# Tuning a minibinder against a bacterial acetyltransferase

An arginine sits in a loop of the target, followed directly by a proline and a phenylalanine, so that a positive charge adjoins a nonpolar patch. The target is bacterial [ribosomal protein bS18]-alanine N-acetyltransferase, and its partner here is a minibinder of 77 residues.

Target sequence: MHESDIPEVLEIERMSFTTPWSEAVFYNEIYRPFSITRVAFAGEKLVGYICANQIIDEGHILNLAVHPDYRRRSIASTLVEGILKELKDCECRVLYLEVRISNHAARKLYEGFGFKVVGIRKCYYVSPIEDAVIMMLEM

Starting binder: MSEEERRALNRVILRRLRRLHRFLNRLDPEEDVEQGGEIRDEVNAIVIEYGAEYFSEEVKDLARKIMREVRRFFPQL

All structures and binding outcomes here come from a prediction model, and none is measured. Each round mutates the baseline, meaning the best binder so far.

## Round 1: Ile48 to Leu and Arg68 to Gly

With Ile48 to Leu and Arg68 to Gly, would the complex be more or less stable? Far less stable, the model predicts, so the starting binder remains the baseline.

Ile48, in binder helix 2, rests against the target's Pro33 and Phe34, while Arg68, in helix 3, forms a salt bridge with target Glu58. Leucine changes the branching and glycine removes the charge. The variant cannot be placed reliably on the target, and either mutation could be responsible.

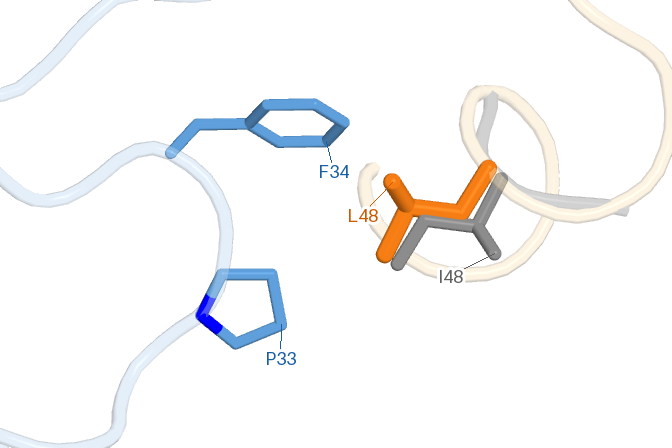
Ile48 to Leu is laid onto the earlier pose, with the old side chain gray, the new one orange and target Pro33 and Phe34 blue. Throughout, dashed lines are the polar contacts of just the one model drawn; the text counts only contacts that most of the models share.

## Round 2: Val47 to Arg and Arg68 to Gly

If the budget covers only improvements, does Val47 to Arg with Arg68 to Gly qualify? It doesn't; predicted binding falls steeply, and both are dropped.

Val47, in helix 2, touches target Phe34. Arginine would put a charge against that ring just as the bridge to target Glu58 disappears. No dependable pose emerges to show which matters more.

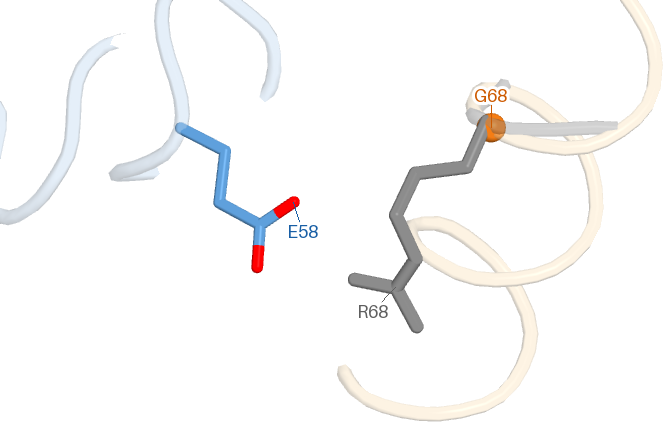
Arg68 to Gly is laid onto the earlier pose beside target Glu58.

## Round 3: Asn44 to Leu and Arg64 to Phe

True or false: Asn44 to Leu with Arg64 to Phe would favor binding? False; the pair is predicted to disfavor it strongly, and the baseline stands.

Asn44, in helix 2, lies against target Phe34. Arg64, in helix 3, pairs with target Asp57 and touches Glu58. Both replacements give up side-chain hydrogen bonding, but the modelled complex is too uncertain to reveal the cause.

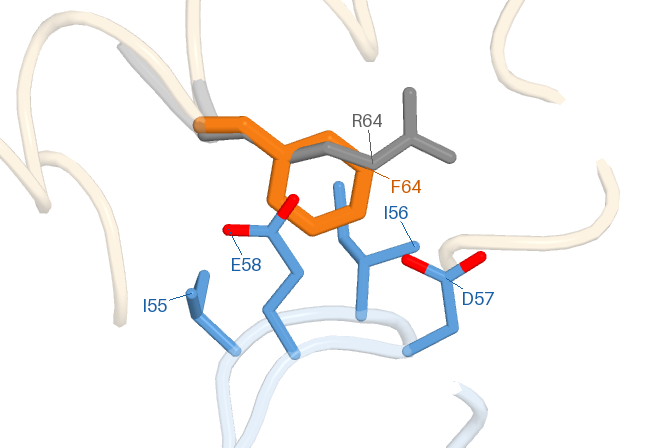
Arg64 to Phe is laid onto the earlier pose near target Ile55, Ile56, Asp57 and Glu58.

## Round 4: Gln76 to His

Should the Gln76 to His variant bind worse than the baseline? No, it is expected to bind about the same, and glutamine stays.

In the binder's terminal loop, Gln76 only grazes target Trp21, whereas histidine leans on target Thr19. Trading one modest contact for another seems to matter little in this design.

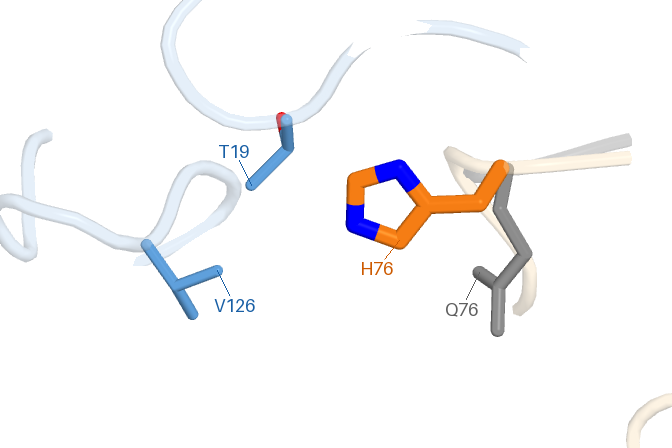
Gln76 to His appears with target Thr19 and Val126.

## Round 5: Arg40 to Ile

Is binding impaired by Arg40 to Ile? Not at all; it is predicted to be greatly enhanced, and Ile40 enters the baseline.

Arg40, in helix 2, presses against target Arg32, bringing like charges together. Isoleucine keeps the contact without the charge, so relief of repulsion is the likely explanation. Nearby, binder Asn44 gains a hydrogen bond to the backbone of target Pro33. Binder Arg71 also shifts, giving up the target's Glu98 and Tyr124 for a salt bridge with Glu29, close to Arg32.

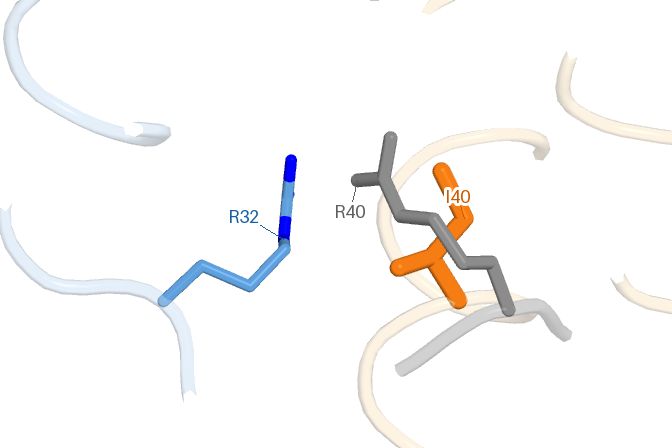
Arg40 to Ile is shown beside target Arg32.

## Round 6: Arg64 to Asp and Met67 to Ile

What do Arg64 to Asp and Met67 to Ile do to binding strength? The computed strength drops sharply, and neither is kept.

Aspartate would face the target's acidic Asp57 and Glu58, plausibly turning attraction into repulsion. Further along helix 3, a stiffer, branched residue replaces the methionine that touches target Ile55. With no trustworthy pose, both remain suspects.

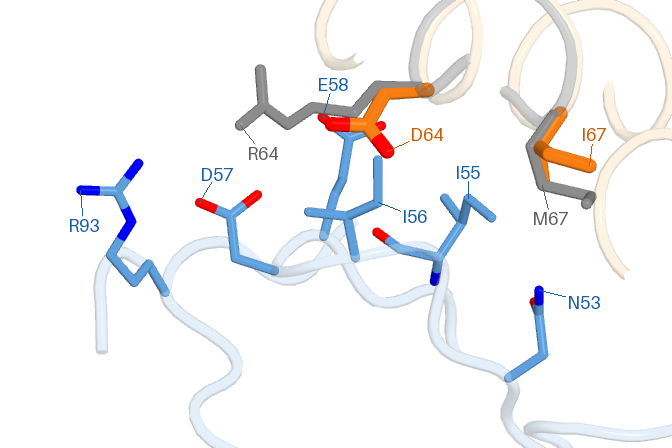
Arg64 to Asp and Met67 to Ile are laid onto the earlier pose near target Ile55, Asp57 and Glu58.

## Round 7: Asn44 to Phe and Arg72 to Glu

Would Asn44 to Phe with Arg72 to Glu make the complex more or less stable? Much less stable in the prediction, so the baseline holds.

Phe44 spreads over more of the target, reaching Asn53, Gln54 and Ile55, but loses the hydrogen bond to Pro33. In helix 3, Arg72 has a salt bridge with target Glu98 and a backbone hydrogen bond to target Tyr124; glutamate merely touches target Arg121. The added surface apparently cannot repay the lost polar contacts.

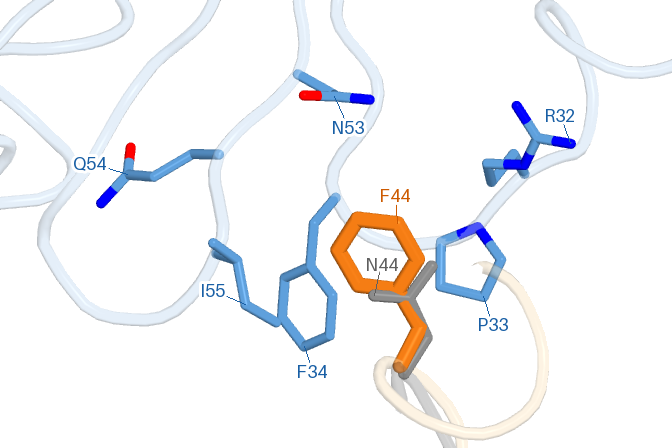
Asn44 to Phe sits among target Arg32, Pro33, Phe34, Asn53, Gln54 and Ile55.

## Round 8: Arg68 to Gly and Arg71 to Trp

Does Arg68 to Gly with Arg71 to Trp earn a place on a budget reserved for stronger binders? It does; predicted binding goes up, and both join the baseline.

Arg71, in helix 3, pairs with target Glu29 but lies near the positive Arg32. Tryptophan instead settles against the target's Asn53, His60 and Leu62, and its backbone bonds to Tyr124. Binder Phe74 also gains contact with target Trp21 and Val25. Gly68 forfeits the bridge to target Glu58, so tryptophan may be offsetting a cost, though no variant separates the two.

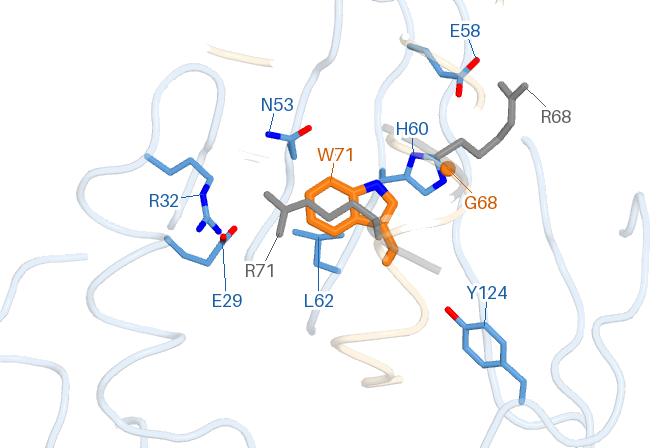
Arg71 to Trp and Arg68 to Gly appear with target Glu29, Arg32, Asn53, Glu58, His60, Leu62 and Tyr124.

## Round 9: Gly37 to Trp and Arg64 to His

Is it true that Gly37 to Trp with Arg64 to His favors binding? No; modelled binding weakens, and the pair is set aside.

In helix 2, Gly37 scarcely reaches target Arg32, while tryptophan covers it along with Val25 and Glu29. His64 exchanges the salt bridge with target Asp57 for hydrogen bonds to Asp57, Glu58 and the Ile55 backbone. Binder Phe74 loses target Val25, perhaps displaced by the tryptophan, but the contacts give no clear cause.

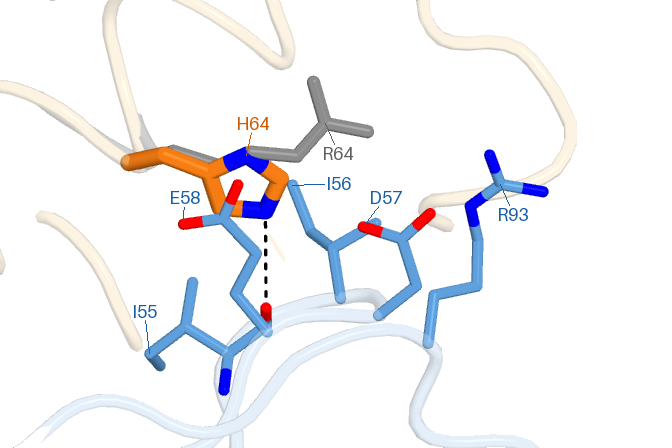
Arg64 to His is shown with target Ile55, Asp57, Glu58 and Arg93.

## Round 10: Asn44 to Lys and Arg72 to Leu

Should we expect worse binding from Asn44 to Lys with Arg72 to Leu? Yes, the prediction is far worse than for the baseline, which stays.

Asn44 bonds to the backbone of target Pro33, and Arg72 lies along target Tyr124. Lysine is probably too long for the same bond and would bring a positive charge near target Arg32. This is conjecture, since the variant finds no convincing pose.

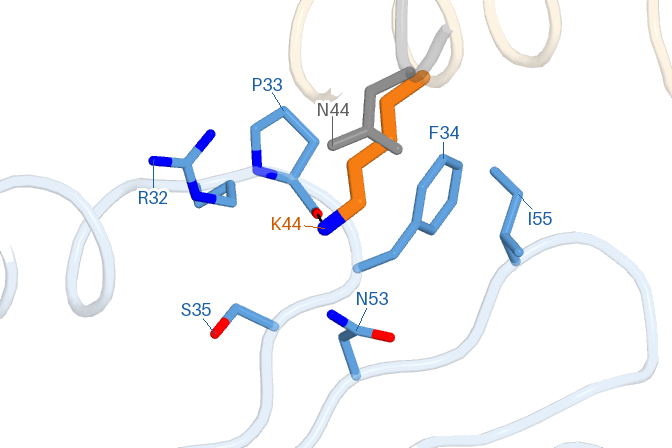
Asn44 to Lys is drawn near target Arg32, Pro33 and Phe34.

## Round 11: Arg72 to Val and Gln76 to Glu

Do Arg72 to Val and Gln76 to Glu impair binding? Yes, severely according to the model, and neither carries forward.

Valine still touches target Tyr124 but loses the backbone hydrogen bond. Gln76 is well engaged in this baseline, bonding to target Glu13 and the Thr19 backbone. Glutamate lacks the amide's donor group and sets a negative charge beside Glu13, which probably adds to the damage.

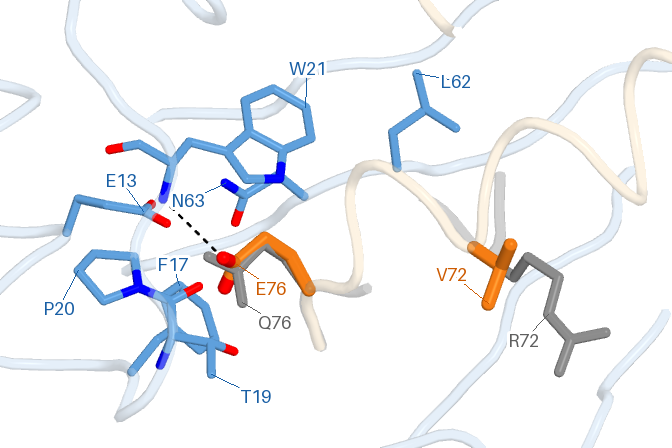
Gln76 to Glu and Arg72 to Val appear with target Glu13, Phe17, Thr19 and Trp21.

## Round 12: Phe74 to Tyr and Pro75 to Ile

How do Phe74 to Tyr and Pro75 to Ile affect binding strength? It is computed to be about unchanged, so the baseline remains.

Both loop positions keep their target partners, Trp21 and Val25 for Tyr74, and Tyr124 and Tyr125 for Ile75. The Tyr74 backbone gains a hydrogen bond to Trp21, while binder Arg72 and Gln76 lose bonds to target Tyr124 and Thr19. The changes may roughly cancel.

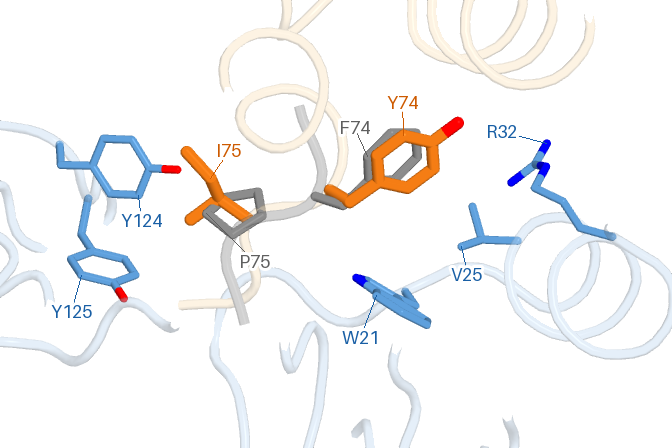
Phe74 to Tyr and Pro75 to Ile are shown with target Trp21, Val25, Tyr124 and Tyr125.

## Round 13: Arg64 to Lys and Leu77 to Gln

If Arg64 to Lys and Leu77 to Gln go in, is the complex more or less stable? More stable, by prediction, and this variant becomes the baseline.

Lys64 keeps the salt bridge with target Asp57 and adds contact with Ile56, without arginine's closeness to target Arg93. At the binder's tip, Leu77 lies against the target strand from Ile61 to Leu64. Glutamine moves to target Val99 and Tyr110, hydrogen bonding to the tyrosine and pairing backbone to backbone with target Arg100. Either mutation could supply the gain.

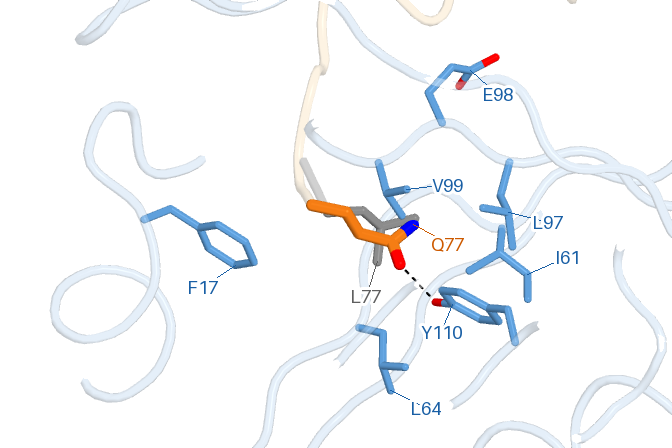
Leu77 to Gln is drawn among target Ile61, Leu64, Glu98, Val99 and Tyr110.

## Round 14: Ile48 to Met and Gln76 to Arg

With funds only for improvements, does Ile48 to Met with Gln76 to Arg make the cut? It doesn't; expected binding goes far down, and both are discarded.

Methionine preserves contact with target Pro33 and Phe34. Arg76 abandons the target's Glu13 and Thr19 for Leu62 and Tyr125, and binder Gln77 loses its pairing with target Arg100. The rearranged tail looks the likelier cause, although methionine is not cleared.

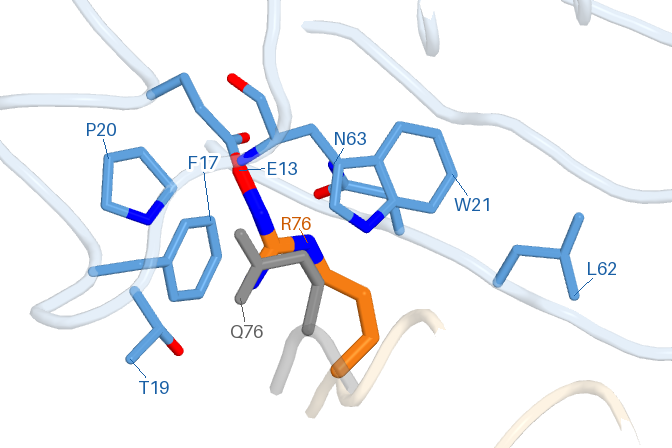
Gln76 to Arg appears with target Glu13, Thr19, Trp21 and Leu62.

## Round 15: Asn44 to Phe

True or false: Asn44 to Phe on its own would favor binding? False; the model strongly disfavors it, and asparagine stays.

The ring again touches more of the target while sacrificing the bond to the Pro33 backbone. Farther away, binder Gln76 loses its bonds to target Glu13 and Thr19. This mutation alone suffices for a large loss, suggesting that a small polar side chain here helps seat the whole binder.

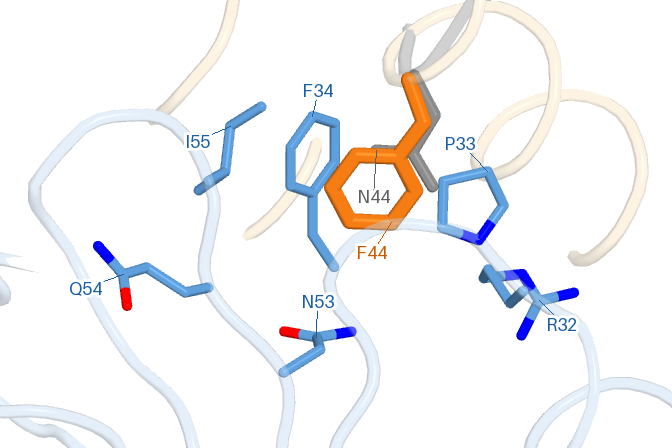
Asn44 to Phe is shown against target Arg32, Pro33, Phe34, Asn53, Gln54 and Ile55.

## Round 16: Lys64 to Tyr

Should Lys64 to Tyr leave the binder worse off? No, predicted binding is about the same, and lysine is retained.

Tyrosine replaces the salt bridge to target Asp57 with a hydrogen bond and lies across Ile55, Ile56 and Glu58. Binder Val43 also regains target Ile55. Extra packing seems able to stand in for the charge.

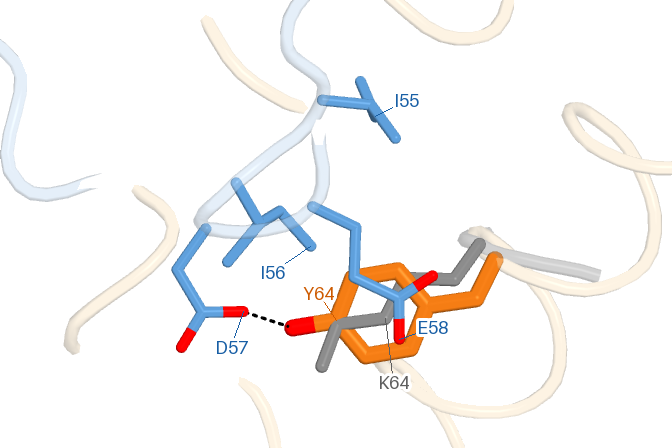
Lys64 to Tyr sits beside target Ile55, Ile56, Asp57 and Glu58.

## Round 17: Arg72 to Pro

Does Arg72 to Pro impair binding? Yes, the predicted loss is large, and arginine remains.

Proline still touches target Tyr124, but the backbones of binder residues 71 and 72 no longer bond to it, and Gln77 loses its pairing with target Arg100. Lacking a backbone amide hydrogen, proline may distort the end of helix 3 and misdirect the tail.

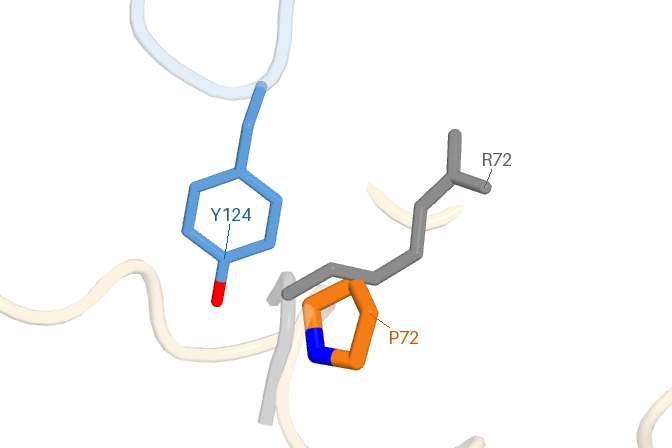
Arg72 to Pro is drawn next to target Tyr124.

## Round 18: Phe74 to Leu

What is the impact of Phe74 to Leu on binding strength? It decreases in the model, so phenylalanine stays.

Leucine reaches target Val25 but not Trp21, and binder Trp71 and Arg72 lose their backbone bonds to target Tyr124. Since both phenylalanine and tyrosine span Trp21 and Val25, an aromatic ring probably fits this spot better.

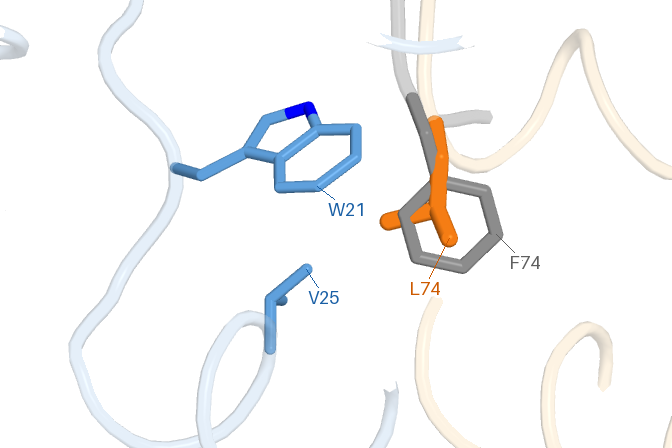
Phe74 to Leu appears with target Trp21 and Val25.

## The resulting design

The best design is that of round 13, predicted to bind far better than the start. It carries Arg40 to Ile, Arg64 to Lys, Arg68 to Gly, Arg71 to Trp and Leu77 to Gln.

Final binder: MSEEERRALNRVILRRLRRLHRFLNRLDPEEDVEQGGEIIDEVNAIVIEYGAEYFSEEVKDLAKKIMGEVWRFFPQQ

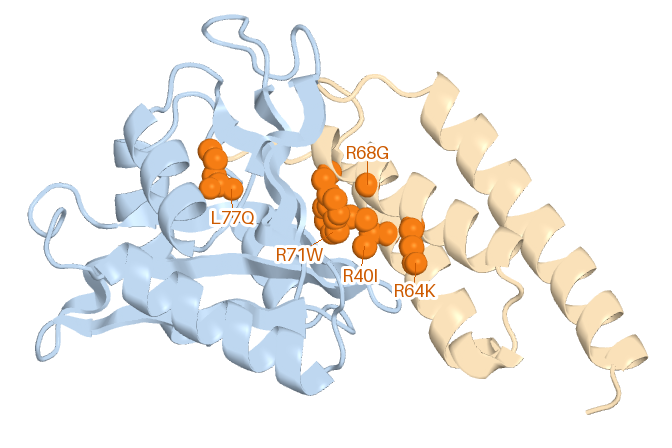
The final complex shows the target in pale blue and the binder in pale orange, with side chains that differ from the start as orange spheres.

## What this target wants from a binder

Along helix 2, the predictions favor uncharged isoleucine at position 40 against target Arg32, and a small hydrogen bond donor, asparagine, at 44. Single mutations support both. Binder Asp41 supplies the opposite charge for Arg32, while nonpolar Val47 and Ile48 cover the target's Pro33 and Phe34 patch.

In helix 3, they favor lysine or tyrosine at 64, each able to reach target Asp57, and arginine at 72 against target Tyr124. Tryptophan at 71 is favored together with Gly68. The tail does best with an aromatic ring at 74 and glutamines at 76 and 77, though Gln77 shares its credit with Lys64.

The predictions argue against a positive charge facing target Arg32, bulk at 44, proline at 72 and leucine at 74. With less certainty, because the mutations come in pairs, they also disfavor an acid at 64 and either charge at 76. Touching more of the target is a poor trade when it costs the hydrogen bonds that appear to hold the helices and tail in place.